User: Which surface of this bacterial HTH arsR-type domain does the starting antibody cover? The sequences are below.
Target: MKCTQKSDLESISNILTIVSQPNRLQIICLLNKGELCVCKITDALDLKQNLISHHLNLLKNIGLLNTRREGKNIFYSLDKATYKIFQKNIKNIFSL
Starting binder, an Fv with a heavy chain (HC) and a light chain (LC): VH: EVQLVESGGGLVKPGGSLKLSCAASGFTLSISIMSWVRQTPEKRLEWVAMIYILYNYIYYPDSVKGRFTISRDNAKNTLYLQMSSLRSEDTAMYYCARTGSYGAMDYWGQGTLVTVSS VL: DIQMTQSPASQSASLGESVTITCLASQTIGRYLAWYQQKPGKSPQLLIYAANNLADGVPSRFSGSGSGTKFSFKISSLQAEDFVSYYCQQSEELPLTFGGGTKLEIK

Reply: It covers a face that is greasy on one side and polar, mostly positive, on the other. The greasy side is helical: target Ile15, Ile62 and Ile85, with Thr82 beside them. HC Tyr52, Leu54, Tyr55 and Tyr57, all in CDR-H2, lie against it. The polar side includes target Asn66, Thr67, Arg68, Arg69, Ser77 and Lys80. HC Ser101 and Tyr102 in CDR-H3 reach it, as do LC Arg31, Tyr32, Tyr49, Asn53 and Glu92. Domains of this family typically bind DNA, so positive charge is no surprise.

Nothing here is measured in a lab: the structures are modelled, and each effect is called from how favorably a structure prediction model rates the interface. Residues are numbered sequentially along each chain, not by an antibody scheme. "The incumbent" means the best design so far, which for now is the starting one.

User: I'm planning to introduce HC N56S, in CDR-H2. What happens to binding?

Reply: Binding is predicted to decrease, by a large margin, so the starting design remains the incumbent. HC Asn56 makes only marginal contact with target Ser11, and with Ser56 the model no longer places the binder reliably. Serine is polar too, but shorter. Such a slight starting contact doesn't explain so large a drop.

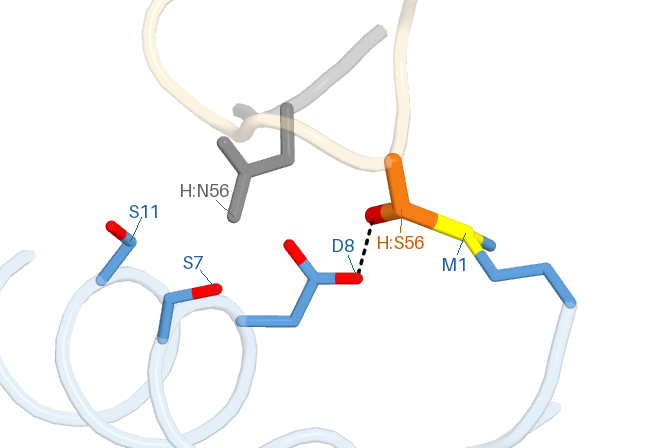
HC N56S, with the old side chain in gray, the new one in orange and target residues Ser7, Asp8 and Ser11 among those in blue. These views use one predicted model apiece and draw its polar contacts as dashes; some don't hold up in repeat predictions, and the text doesn't count them.

User: Is the variant with HC Y57W and HC S101G a stronger binder? One substitution is in CDR-H2, the other in CDR-H3.

Reply: No, it's predicted to be a much weaker binder, and the incumbent stands. HC Tyr57 packs against target Ile85, while HC Ser101 touches target Asn66 and hydrogen-bonds to the backbone of target Thr67. The variant has no dependable modelled interface to compare. Glycine has no side chain to make the serine's hydrogen bond, which may contribute, but the two substitutions come together and the blame can't be divided.

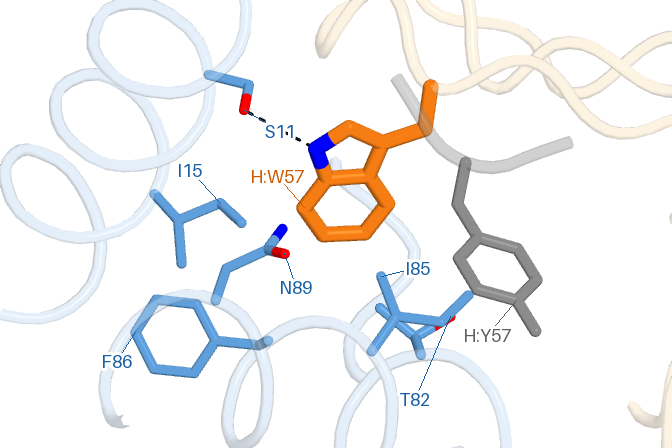
HC Y57W, shown with target residues including Ile15, Thr82, Ile85 and Asn89.

User: If you tried HC Y55P in the binder, what outcome for binding would you anticipate?

Reply: A steep predicted decline, leaving the incumbent in place. HC Tyr55, in CDR-H2, packs on target Ile15, and its side chain hydrogen-bonds to the backbone of target Ile62. It therefore serves the greasy patch and a polar group at once. Proline has neither the ring nor the hydroxyl, a likely reason for the loss, although the variant's own placement is too uncertain to read contacts from.

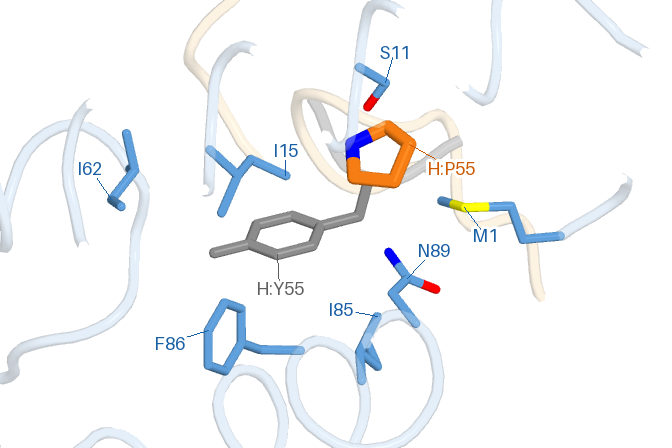
HC Y55P, the variant laid onto the earlier design's pose, near target residues including Ile15, Ile62 and Ile85.

User: Claim: the HC Y52F variant is a better binder than the incumbent. Agree or disagree?

Reply: Disagree; it is predicted to bind worse, so nothing is carried forward. HC Tyr52 in CDR-H2 packs on target Thr82 and Ile85. Phe52 keeps the contact with Thr82 but loses the one with Ile85. The substitution removes only a hydroxyl, and that group has no recorded hydrogen bond here, so the contacts show what is lost without showing why.

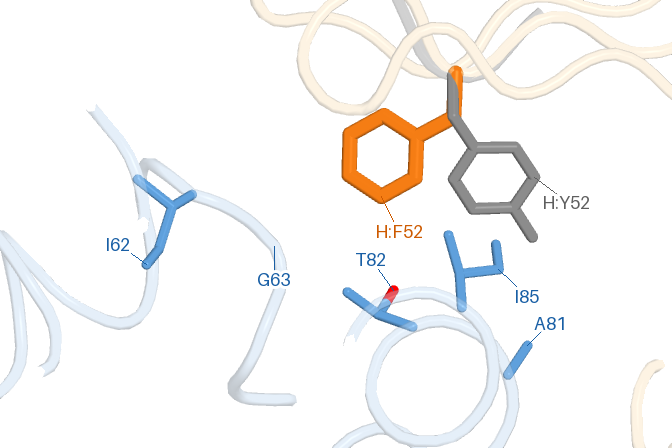
HC Y52F, with target residues including Ile62, Thr82 and Ile85.

User: Is binding to the target worse or better with HC A104G, in CDR-H3?

Reply: Worse, by the prediction, and the incumbent is unchanged. HC Ala104 has no steady contact with the target, and neither does Gly104, so the contacts don't explain the result. Glycine usually makes a loop more flexible, which might matter here, but that is only a possibility.

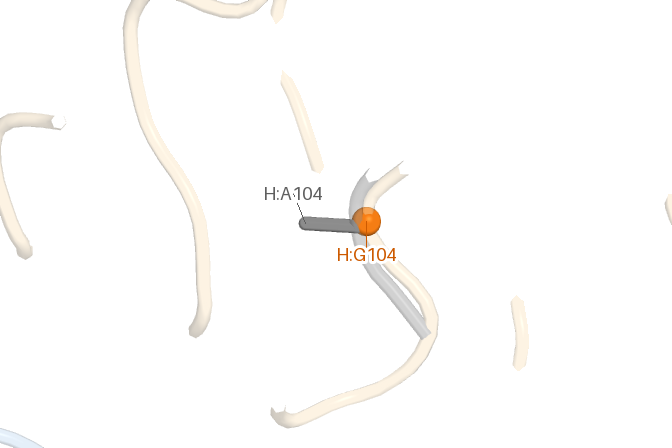
HC A104G, where no target residue is close enough to be drawn.

User: I'm planning to introduce LC Y32I, in CDR-L1. What happens to binding?

Reply: Binding is predicted to decrease sharply, and the substitution is dropped. LC Tyr32 hydrogen-bonds to target Asn66 and to the backbone of target Lys80, and also packs on Lys80. With Ile32 the model can't settle on a reliable arrangement. Isoleucine is greasy and can't form side-chain hydrogen bonds, so it is probably a poor match for this polar spot.

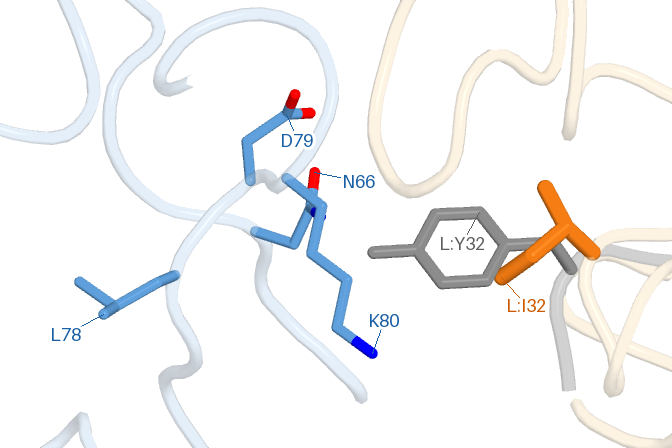
LC Y32I, shown with target residues Asn66, Leu78, Asp79 and Lys80.

User: Is the variant with HC Y57E and LC G30S a stronger binder?

Reply: Yes, it is predicted to be stronger, and both substitutions carry forward into a new incumbent. In CDR-H2, HC Tyr57 packs on target Ile85; Glu57 keeps that contact and adds a salt bridge with target Lys88. In CDR-L1, neither LC Gly30 nor Ser30 touches the target steadily. Some contacts go missing elsewhere: HC Tyr52 with Thr82, and the LC Tyr32 hydrogen bonds to Asn66 and Lys80. The new pairing of opposite charges is the likeliest gain, but no variant separates the two substitutions.

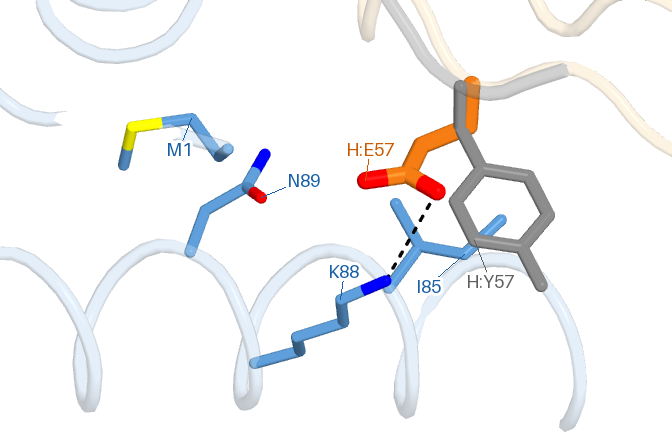
HC Y57E, near target residues including Ile85, Lys88 and Asn89.

User: If you tried LC N53Q in that new incumbent, what outcome for binding would you anticipate?

Reply: A predicted improvement, so LC Gln53 joins the incumbent. In CDR-L2, LC Asn53 packs on target Arg68. Gln53 packs on both Arg68 and Arg69, and its side chain hydrogen-bonds to the backbone of Arg69. Glutamine keeps the same amide group on a longer side chain, which probably helps it cover more here.

The rest of the interface shifts too. HC Ile31 gains target Ile62, HC Tyr52 regains Thr82 and HC Leu54 gains Asn14, while HC Ser101 loses Asn66 and Thr67, and HC Tyr102 loses Arg68.

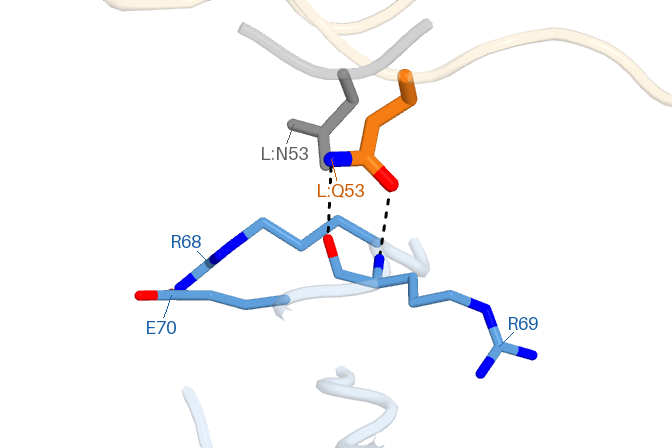
LC N53Q, with target residues Arg68, Arg69 and Glu70.

User: Claim: the variant with HC I31D and HC N56R is a better binder than the incumbent. Agree or disagree?

Reply: Disagree; it is predicted to bind far worse, and the incumbent holds. HC Ile31, in CDR-H1, packs on target Asn61 and Ile62. HC Asn56 sits only loosely near target Ser7, Asp8 and Ser11. The variant gives no trustworthy interface. Putting a charged aspartate where isoleucine meets Ile62 is a plausible cost, but the Asn56 change could be responsible as well, and the pair isn't separated.

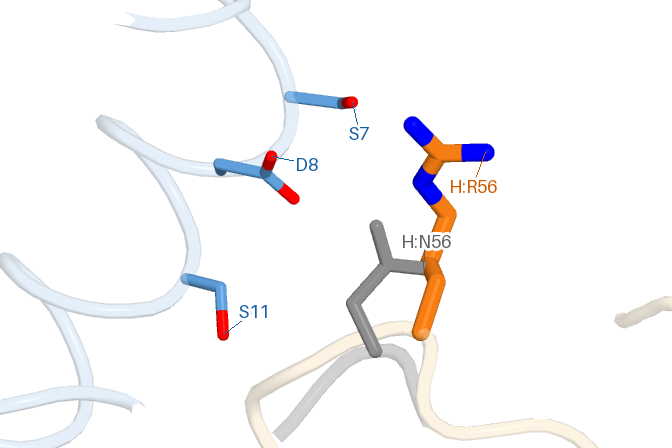
HC N56R, the variant laid onto the earlier design's pose, near target Ser7, Asp8 and Ser11.

User: Is binding to the target worse or better with HC G103K, in CDR-H3?

Reply: Better, by the prediction, so Lys103 is carried forward. HC Gly103 only grazes target Asp79. Lys103 forms a salt bridge with Asp79 and a hydrogen bond to target Thr82, and LC Tyr32 gains a hydrogen bond to Asp79 as well. The likely reason is charge: a positive side chain now meets one of the few acidic residues on this face.

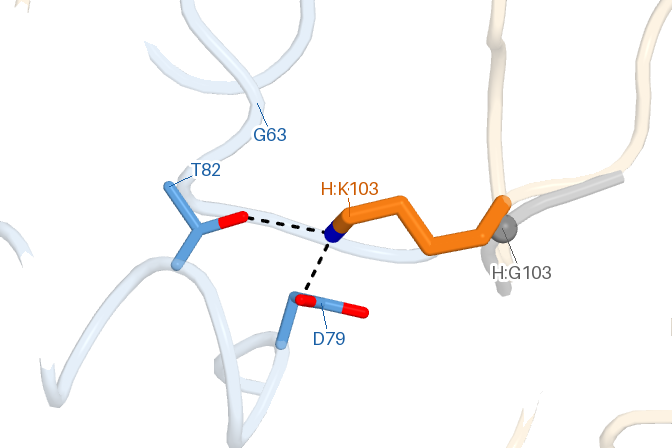
HC G103K, shown with target residues Gly63, Asp79 and Thr82.

User: I'm planning to introduce HC N56F into that design. What happens to binding?

Reply: Binding is predicted to decrease greatly, so HC Asn56 stays. In this incumbent, Asn56 hydrogen-bonds to target Asp8. Phe56 loses that bond and only brushes target Asn14, and the whole binder shifts. HC Tyr52 gains a hydrogen bond to Thr82, HC Ile53 packs on Asn61 and HC Glu57 packs on Ser11. In exchange, HC Ile31 loses Ile62, HC Tyr52 loses Ile85 and the backbone of HC Leu54 loses its hydrogen bond to Ser11. A greasy ring can't replace the amide's hydrogen bond, which probably contributes.

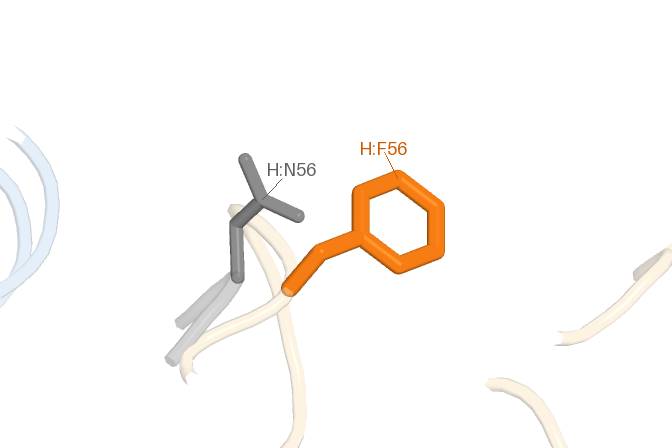
HC N56F, with the old binder laid onto the new pose and no target residue close enough to be drawn.

User: Is the LC Y32K variant a stronger binder?

Reply: No, it's predicted to be a weaker binder, and the incumbent stays. LC Tyr32 now hydrogen-bonds to target Asn66 and Asp79. Lys32 holds no steady contact with the target, despite the acidic Asp79 nearby, and LC Glu92 loses its salt bridge with target Lys80. Lysine's positive charge may sit badly beside Lys80. As with isoleucine here, tyrosine's hydrogen bonds aren't replaced.

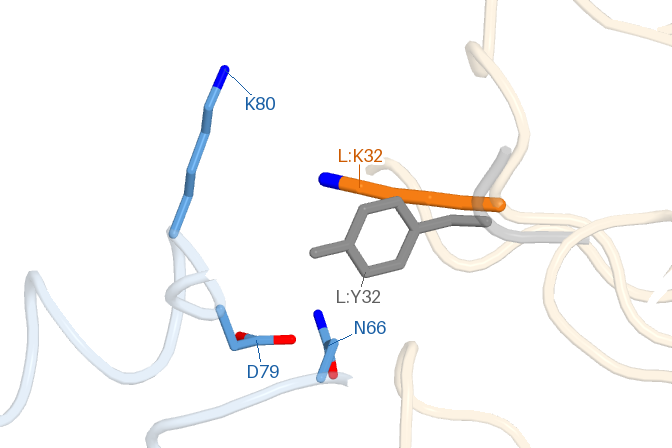
LC Y32K, near target residues Asn66, Asp79 and Lys80.

User: If you tried HC Y52L and HC Y59M together, both in CDR-H2, what outcome for binding would you anticipate?

Reply: A predicted decline, with neither substitution kept. HC Tyr52 packs on target Thr82 and Ile85, and HC Tyr59 packs on Ile85. Leu52 makes only faint contact with Ile62 and Thr82, and Met59 is just as loose against Ile85. HC Ile31 also loses Ile62, and HC Leu54 loses Ile18. Both replacements are greasy but lack an aromatic ring, which may be why they cover the patch poorly. Their separate shares are unknown.

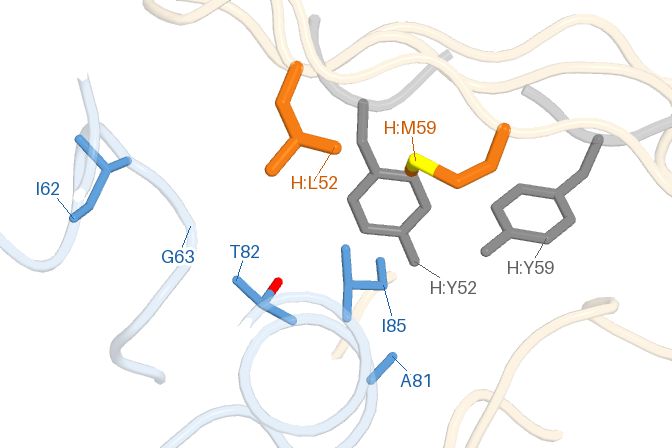
HC Y52L and HC Y59M, with target residues including Ile62, Thr82 and Ile85.

User: Claim: the variant with HC Y55N and LC Q53M is a better binder than the incumbent. Agree or disagree?

Reply: Disagree; it is predicted to bind much worse, and the incumbent is kept. HC Tyr55 now packs on target Ile15, Thr82, Ile85 and Phe86. Its side chain hydrogen-bonds to the backbone of Ile62, and its own backbone hydrogen-bonds to Ser11. Asn55 merely skims Asn14. On the light chain, Met53 still packs on Arg68 but loses Arg69 and the hydrogen bond to its backbone. A small polar side chain is probably a poor filler for the greasy patch, though the two effects can't be told apart.

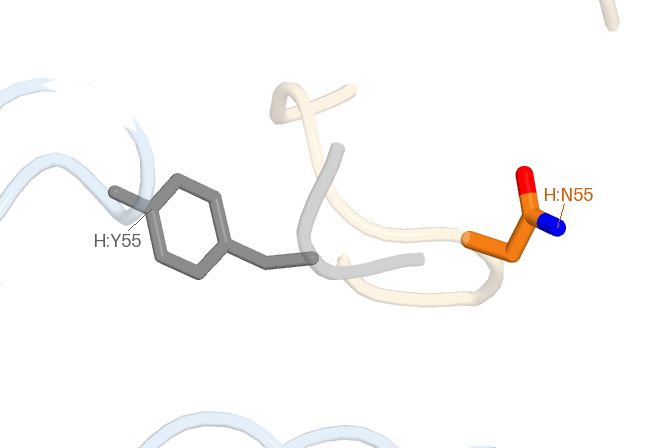
HC Y55N, with the old binder laid onto the new pose and no target residue close enough to be drawn.

User: Is binding to the target worse or better with HC Y55V?

Reply: Worse, by the prediction, so HC Tyr55 remains. Val55 packs on target Asn14, Ile15 and Ile62, but gives up Thr82, Ile85, Phe86 and both of tyrosine's hydrogen bonds. HC Tyr52 picks up Ile62 and a hydrogen bond to Thr82 but loses Ile85. HC Glu57 gains a hydrogen bond to Ser11, while HC Ile31 and Leu54 lose contacts. Valine suits a greasy surface, but it is smaller than tyrosine and has no hydroxyl, the likely shortfall.

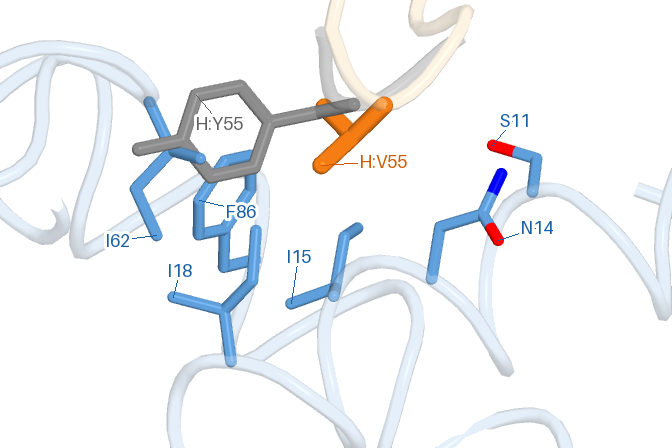
HC Y55V, with the old binder laid onto the new pose, near target residues including Ile15, Ile62 and Phe86.

User: I'm planning to introduce HC Y55I instead. What happens to binding?

Reply: Binding is predicted to decrease, and the incumbent is unchanged. Ile55 packs on target Asn14, Ile62 and Phe86, and its backbone hydrogen-bonds to Asn14. It loses Ile15, Thr82, Ile85 and the side-chain hydrogen bond to Ile62. HC Tyr52 again trades Ile85 for other contacts, here Ile62, Gly63 and Thr82. The extra carbon over valine still supplies neither ring nor hydroxyl, which probably matters.

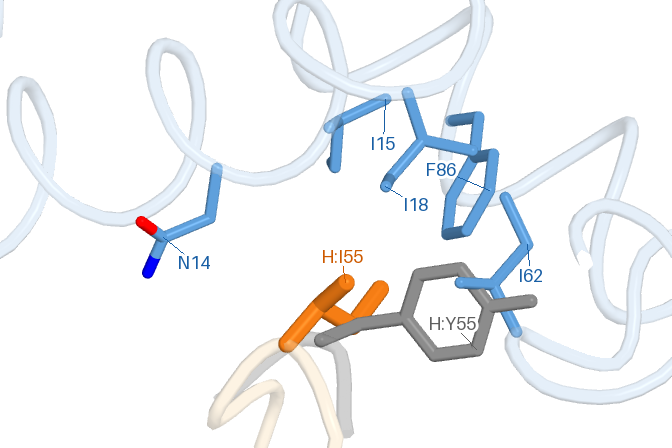
HC Y55I, with the old binder laid onto the new pose, near target residues including Asn14, Ile62 and Phe86.

User: Which design is the best overall, then?

Reply: The one carrying HC Y57E, HC G103K, LC G30S and LC N53Q. It is predicted to be far better than the starting design, with a confidently modelled interface, though whether it really binds is unknown.
Final binder: VH: EVQLVESGGGLVKPGGSLKLSCAASGFTLSISIMSWVRQTPEKRLEWVAMIYILYNEIYYPDSVKGRFTISRDNAKNTLYLQMSSLRSEDTAMYYCARTGSYKAMDYWGQGTLVTVSS VL: DIQMTQSPASQSASLGESVTITCLASQTISRYLAWYQQKPGKSPQLLIYAANQLADGVPSRFSGSGSGTKFSFKISSLQAEDFVSYYCQQSEELPLTFGGGTKLEIK

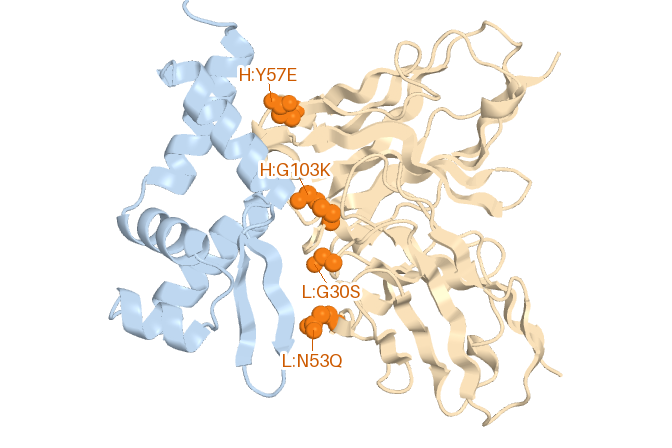
The whole final complex, with the target in pale blue, the binder in pale orange and the side chains that differ from the start as orange spheres.

User: So what does this target want from a binder?

Reply: The predictions favor large side chains on the greasy patch and well-matched polar ones around it. HC Tyr55 is the clearest case: valine, isoleucine and proline all look worse, as does asparagine in a joint variant, so the position seems to need both a ring and a hydroxyl. HC Tyr52 also favors tyrosine; phenylalanine alone, and leucine alongside another change, both lose ground. HC Leu54 covers several target isoleucines, but it is untested.

Around the patch, charge and hydrogen bonding matter. HC Lys103 suits target Asp79, and HC Glu57 probably suits Lys88, though it arrived together with LC Ser30. LC Gln53 suits the Arg68 and Arg69 stretch, LC Tyr32 is favored over isoleucine or lysine, and LC Glu92 pairs with Lys80. HC Asn56 is best left alone: serine and phenylalanine each look far worse, as does arginine in a joint variant.

What to avoid, then, is trimming the tyrosines that cover the patch, putting greasy side chains where hydrogen bonds are made, and assuming that a residue without contacts is free to change, as HC Ala104 shows.